# Fitting a minibinder to a Streptomyces gas vesicle protein

The target was a gas vesicle protein from Streptomyces, possibly a single domain of it. The binding site lay along its C-terminal strand and took in a neighbouring strand and residues near the N-terminus.

Target sequence: MPARDELLIDLIDHTEREGAGPRLTVITHGVVLTGRLTTHRTWAVSVADLLDDDSAPDEHFGEAFRREAAEPLARPPVFLHLHGCRLISGASSSPAAVGEYFRVPLDSVTAWSVR

Starting minibinder, 73 residues: SRVKKVETIEVEGHTLDVTLYENGTVTADYRSPAGRLPLHFASADNVIKFLRTNEPFSRDEAKVEDFDRKLRS

A model of the two together, with the target as the first chain:
Amino acid sequence: MPARDELLIDLIDHTEREGAGPRLTVITHGVVLTGRLTTHRTWAVSVADLLDDDSAPDEHFGEAFRREAAEPLARPPVFLHLHGCRLISGASSSPAAVGEYFRVPLDSVTAWSVR
Amino acid sequence: SRVKKVETIEVEGHTLDVTLYENGTVTADYRSPAGRLPLHFASADNVIKFLRTNEPFSRDEAKVEDFDRKLRS
């Protein structure tokens, strides 16, 4: 039977309690992504703020994310919430920013490191 | 957690030293010409997935299959 990654879940729980987490390297779908683990609330508020800054006055794209931020984290956790993300890819080897905020489904994580 | 098994695979100068624990989780020391990286895997299945999807390990299926047998034996 596939095992849940209980150590990674513990790290998510610690991050939710402390308000911030460590920088991770995550291998997912054959790519390497780095980012700092953050709370779901910080992530969702930040994404909502970015969407509101980019929206016309009558557009409310951030509203769903603000509602998500107001709710407790779903249990068990289904995502890593990351900020300051960079993709480390292939022959280029130079990290390129993928976006400030990214979330990774836990079931897509092949491997991870705290570095 | 208690160590259940230790196995190593090497392909083209890249080495993965794998420690499988009795609770089914895995730590590893990945070494390559670019450096070292400690890795965590939720299971042995994820280790094999890593080897099959990441060069240079993915280029040597026979070694990966042999390693899979050793890891699960």
């Amino acid at each position: 039977m596939p095992a849940r990654d209980e150590l990674l879940i513990d790290l998510i729980d610690h991050t939710e309690r402390e308000g911030a987490g460590p920088r991770l390297t995550v291998i997912t779908h054959g790519v390497v992504l780095t980012g700092r683990l953050t709370t779901h609330r910080t992530w969702a508020v930040s994404v909502a703020d970015l969407l509101d800054d980019d929206s016309a006055p009558d557009e409310h794209f951030g509203e769903a994310f603000r509602r998500e931020a107001a709710e407790p984290l779903a249990r068990p956790p289904v995502f890593l919430h990351l900020h300051g993300c960079r993709l480390i890819s292939g022959a280029s080897s130079s990290p390129a920013a993928v976006g400030e905020y990214f979330r990774v489904p836990l079931d897509s994580v092949t491997a991870w490191s705290v570095r | 957690s208690r160590v259940k098994k230790v196995e190593t695979i090497e392909v083209e100068g890249h080495t993965l030293d794998v420690t499988l624990y009795e609770n089914g989780t895995v730590t590893a020391d990945y070494r390559s010409p670019a450096g070292r990286l400690p890795l965590h895997f939720a299971s042995a299945d994820n280790v094999i997935k890593f080897l099959r999807t990441n060069e240079p390990f993915s280029r040597d299926e026979a070694k990966v299959e042999d390693f899979d047998r050793k890891l699960r034996s």

In the starting model, the binder's fourth strand ran alongside the target's C-terminal strand, with backbone hydrogen bonds joining binder Pro38 to target Ser113 and binder His40 to target Trp112. The binder's first helix faced target Ile27.

All structures and effects on binding described here were computed, not measured. Each step made a substitution in the best design so far, the incumbent, and was judged against it.

## The borders of the site

The first step, Arg36Asp in the binder's fourth strand, ranked higher than the starting design. Arginine had only grazed target Arg115, whereas the aspartate formed a backbone hydrogen bond with it. Replacing a positive charge with a negative one beside a target arginine probably improved the electrostatics, although no salt bridge was seen. The variant became the incumbent.

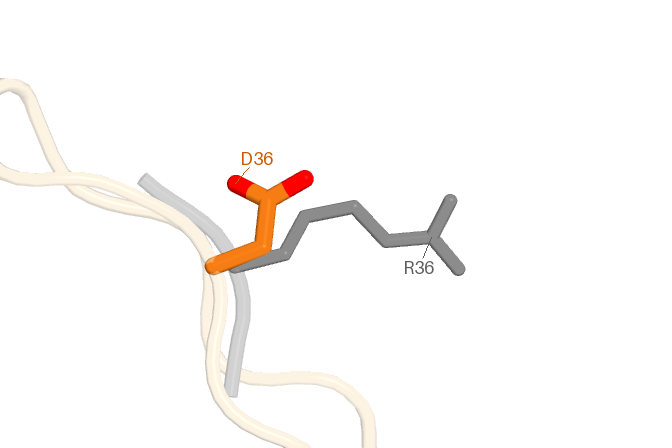
Arg36Asp, with the old side chain in gray and the new one in orange; target residues are blue in the close-ups, but none is near enough to be drawn here. Only one of the repeated predictions is pictured each time, with dashes for its possible hydrogen bonds; the description keeps to bonds found in a majority of the models.

Asn54Phe, in a binder loop, was predicted to boost binding. The asparagine had made glancing contact with target Ile27 and Gly30, while phenylalanine settled against Ile27 and Val32. An aromatic ring can cover such aliphatic side chains better than a small polar amide, which plausibly explained the gain. Elsewhere, binder His40 acquired a hydrogen bond to target Asp5, and binder Leu39 lost touch with Ile27. Phe54 was carried forward alongside Asp36.

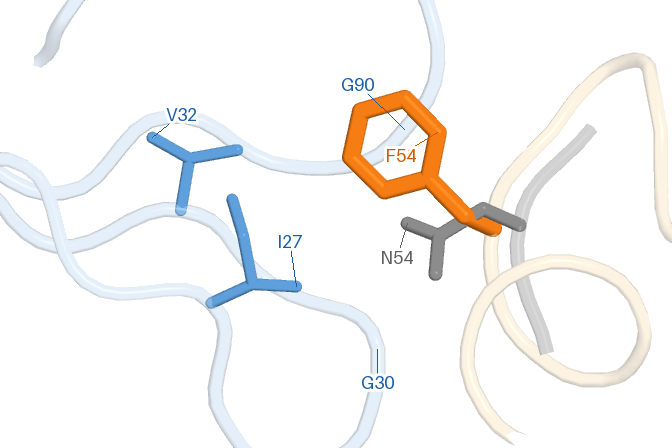
Asn54Phe near target Ile27, Gly30, Val32 and Gly90.

Asp36Ser revisited the fourth strand and scored below the incumbent. Serine retained the backbone hydrogen bond to target Arg115, so that bond alone could not account for aspartate's advantage. Charge was the likelier explanation, since the negative residue had now outranked both a positive and a neutral one. Asp36 stayed.

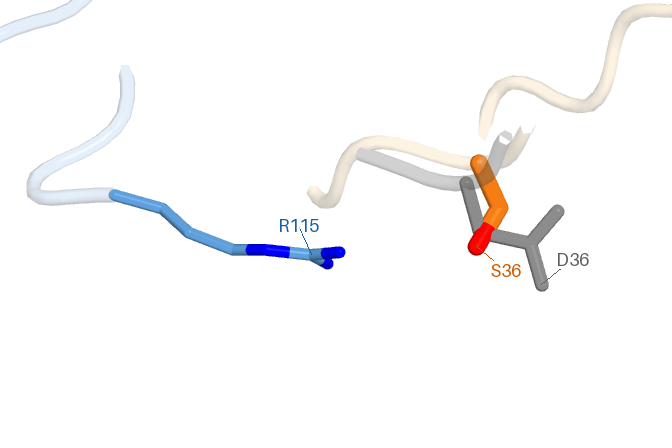
Asp36Ser beside target Arg115.

With Ser43Met, in the loop after the fourth strand, the modelled interaction got weaker. Both residues merely brushed target Ala3, and the hydrogen bond from binder His40 to target Asp5 disappeared. The longer side chain apparently found no useful surface to cover, and serine was retained.

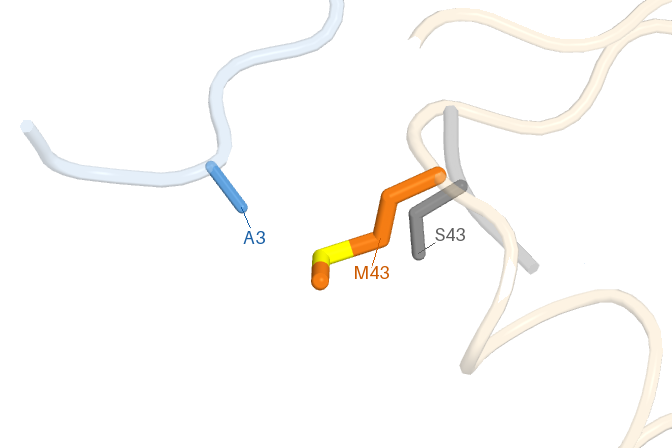
Ser43Met beside target Ala3.

## The helix and strand faces

Phe50Ala, in the binder's first helix, ranked far lower. Phenylalanine had rested on target Ile27, but alanine only skimmed Thr110. The damage spread to other binder residues: Leu39 lost target Ala111, Lys49 lost Thr110, and His40 lost its hydrogen bond to Asp5. This suggested that the ring both covered a hydrophobic patch and helped seat its neighbours. The substitution was discarded.

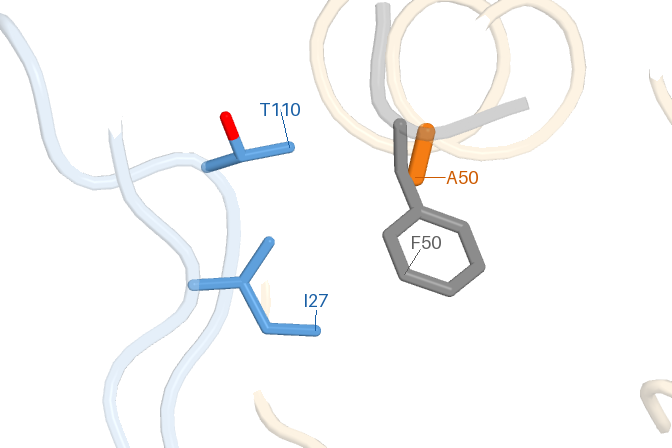
Phe50Ala with target Ile27 and Thr110.

Glu55Asp, in the loop beside binder Phe54, scored about level with the incumbent. Neither residue held a persistent contact with the target, so shortening the side chain while preserving its charge had little to disturb. The incumbent kept its glutamate.

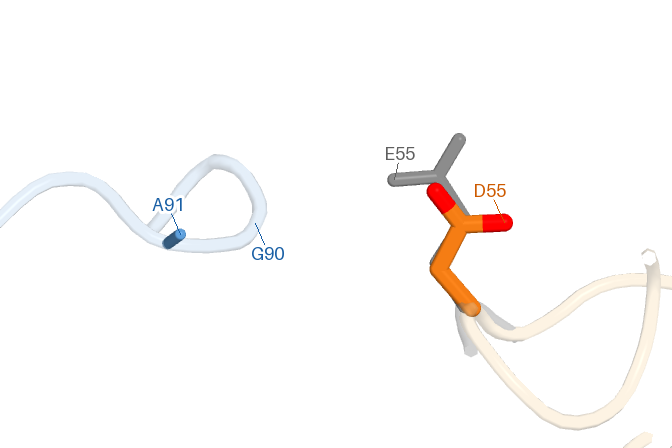
Glu55Asp near target Gly90 and Ala91.

Leu37Val, in the fourth strand, was predicted to diminish binding sharply. Leucine had lain against target Ser113, but the valine variant could not be placed on the target with confidence. Valine generally suits strands, yet it is shorter and branches closer to the backbone, so it may have lacked the necessary reach. Without a reliable model that explanation remained tentative. Leu37 stayed.

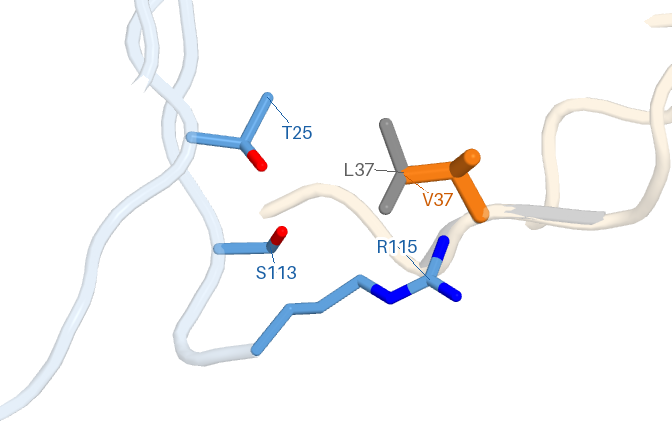
Leu37Val with target Thr25, Ser113 and Arg115.

Phe41Met, at the end of the same strand, scored above the incumbent. Phenylalanine had touched target Thr110 and Ala111, whereas methionine touched only Ala111. Binder Lys49 gained a hydrogen bond to the backbone of target Asp107, while Asp36 lost its backbone bond to Arg115 and His40 its bond to Asp5. These mixed changes did not clearly explain the result, though a flexible hydrophobic chain may have let the helix settle more favorably than a rigid ring had. The new incumbent carried Arg36Asp/Phe41Met/Asn54Phe.

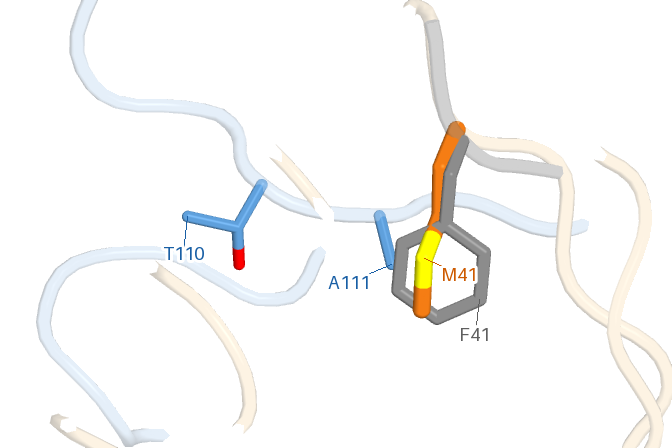
Phe41Met against target Thr110 and Ala111.

Phe50His, back in the helix, was predicted to be harmful. Histidine preserved the contact with target Ile27, and binder Leu39 regained its own, but binder His40 drew away from target Leu7. A smaller, more polar ring was presumably a poorer partner for isoleucine. Together with the much larger penalty for alanine, this pointed to a need for both bulk and hydrophobicity, and Phe50 was retained.

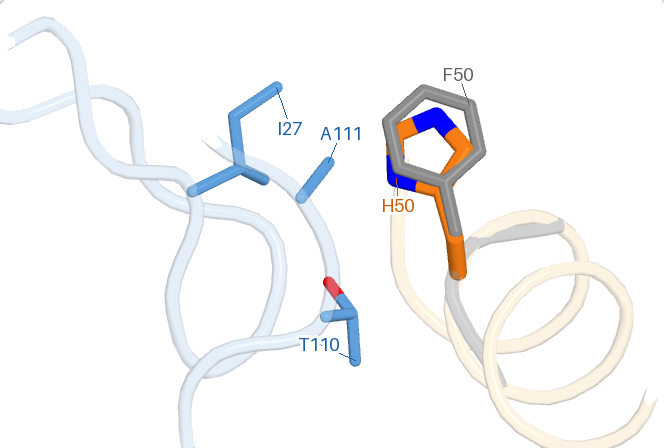
Phe50His with target Ile27, Thr110 and Ala111.

## The paired strand and its surroundings

Ala42His, in the loop just past the fourth strand, scored far below the incumbent. Alanine had sat against target Asp5, and histidine extended to Ala3 as well. New hydrogen bonds linked binder His40 to Asp5 and binder Asn46 to the backbone of target Val109, but Leu37 and Asn46 lost their packing against target Ser113 and Thr110, respectively. The larger residue may have shifted the binder out of its preferred seat, at a cost the new bonds could not repay. It was not adopted.

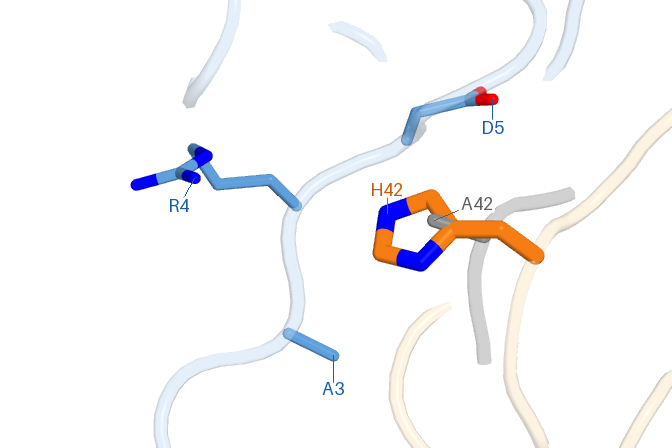
Ala42His beside target Ala3, Arg4 and Asp5.

His40Tyr, in the fourth strand, was predicted to be harmless, with no clear benefit. Tyrosine kept the packing against target Leu7 and Trp112 and the main-chain hydrogen bond with Trp112. It also reached target Asp5, while binder Leu37 lost contact with Ser113. Either ring seemed able to cover this surface, and the strand pairing did not depend on which was present. His40 remained in the incumbent.

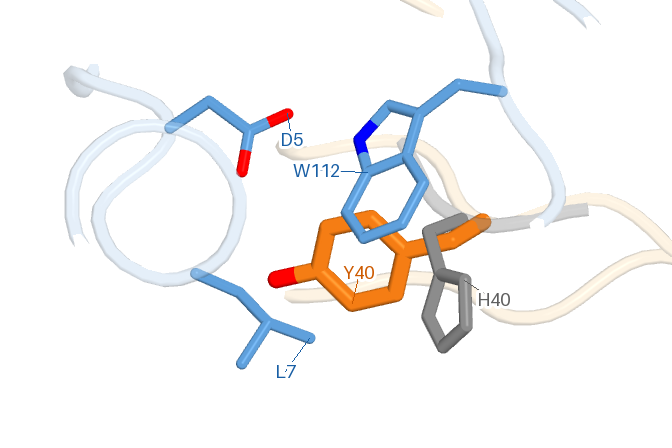
His40Tyr with target Asp5, Leu7 and Trp112.

Leu39Asp, one position earlier in the strand, ranked far lower. Leucine had nestled against target Ala111, and with aspartate the prediction yielded no dependable binding arrangement. A likely cause was the cost of burying a carboxylate in nonpolar surroundings, away from water and without a compensating charge. Leucine was kept.

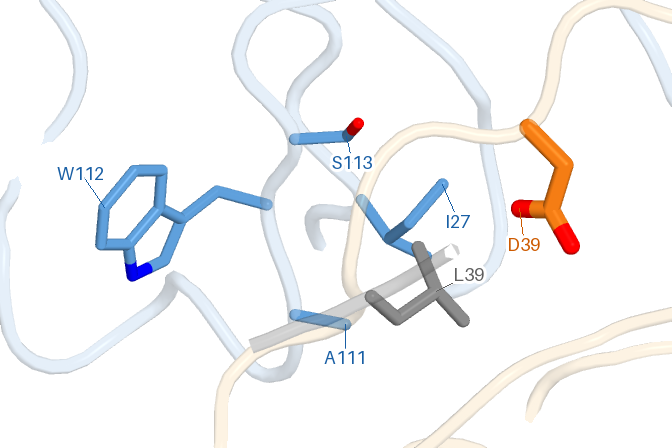
Leu39Asp, overlaid on the earlier design's pose, with target Ile27, Ala111, Trp112 and Ser113.

His14Phe, in the binder's second strand, left the ranking essentially unchanged. Neither ring engaged the target consistently. Extra hydrophobicity evidently offered little without a surface to rest on, and the substitution was not carried forward.

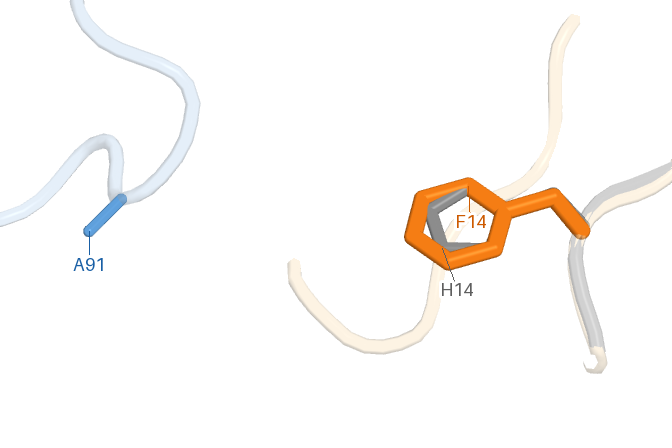
His14Phe near target Ala91.

## The loop leading into the helix

Ser43Gln made the modelled interaction much weaker. Glutamine pressed against target Ala3, which serine had only brushed, and binder Asn46 exchanged its packing on target Thr110 for a hydrogen bond to the backbone of Val109. The same exchange had accompanied Ala42His. Because both nonpolar methionine and polar glutamine ranked below serine, length seemed a more likely problem than polarity. Ser43 stayed.

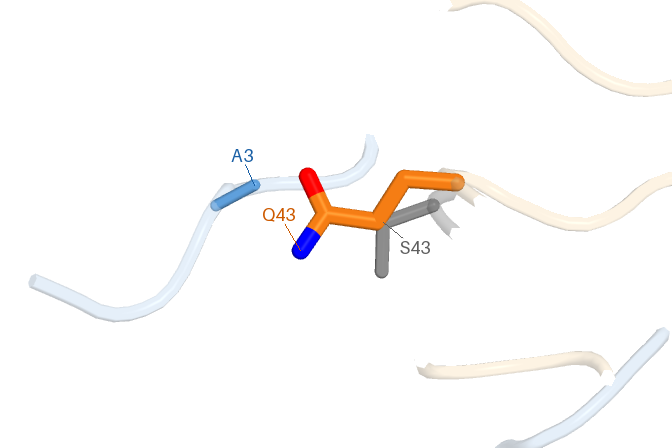
Ser43Gln beside target Ala3.

Ala42Arg, next door in the loop, was predicted to be strongly harmful. Alanine's contact with target Asp5 might have suggested an opportunity for a salt bridge, but the arginine variant had no trustworthy bound model. As with histidine, the simplest inference was that a large side chain did not fit here, even with a complementary charge nearby. Alanine was retained.

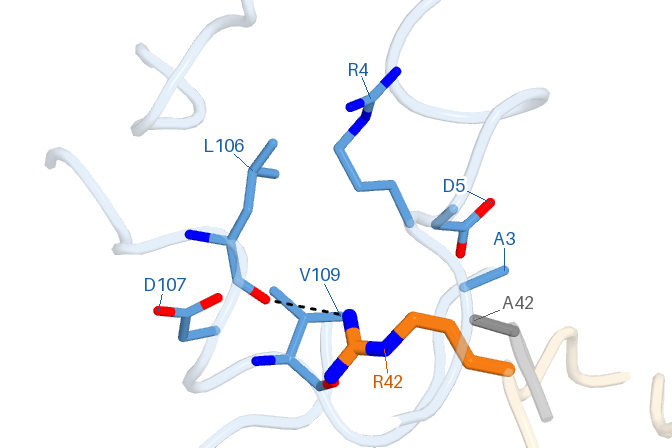
Ala42Arg with target Ala3, Arg4, Asp5, Leu106, Asp107 and Val109.

Lys49Ser, in the first helix, scored far below the incumbent. Lysine had laid its chain against target Thr110 and donated a hydrogen bond to the backbone of Asp107. Serine lost that bond and scarcely reached Thr110, and binder His40 also lost target Leu7. Lysine probably suited the position because it combined a long aliphatic stem with a donor at the tip. The incumbent was unchanged.

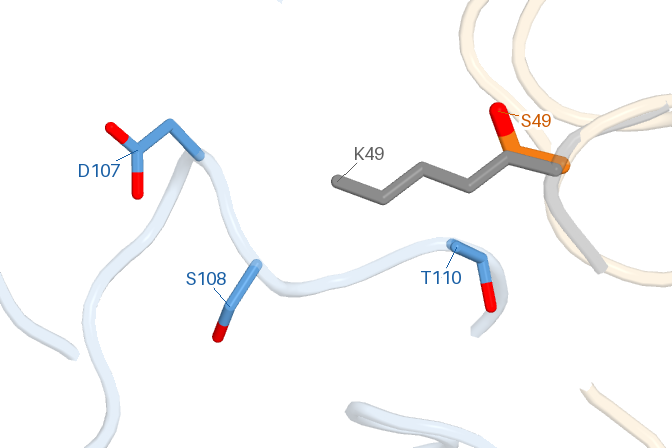
Lys49Ser with target Asp107, Ser108 and Thr110.

## The assembled interface

The best design overall was Arg36Asp/Phe41Met/Asn54Phe. It ranked far higher than the starting design, and its interface was predicted with confidence.

Final sequence: SRVKKVETIEVEGHTLDVTLYENGTVTADYRSPAGDLPLHMASADNVIKFLRTFEPFSRDEAKVEDFDRKLRS

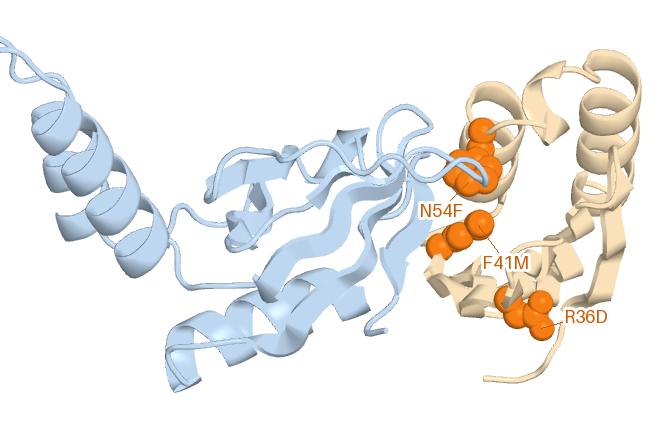
The final complex, with the target in pale blue, the binder in pale orange and the side chains that differ from the start as orange spheres.

The predictions favored a binder strand paired with the target's backbone at Trp112 and Ser113, through binder positions 40 and 38. Along that strand, they favored Leu37 against target Ser113, hydrophobic Leu39 and flexible Met41 against Ala111, and a histidine or tyrosine ring at 40 over Leu7 and Trp112. Aspartate was preferred at 36, near target Arg115, although it held no steady contact in the final model.

Beyond the strand, the models favored phenylalanines at binder positions 50 and 54 to cover target Ile27, with Phe54 extending to Gly30 and Val32. Binder Asn46 and Lys49 lay against target Thr110, and the long lysine also reached the backbone of Asp107. The changes to avoid, by these predictions, were larger residues at 42 and 43, a negative charge at 39, a shorter side chain at 37 or 49, and a smaller or more polar one at 50.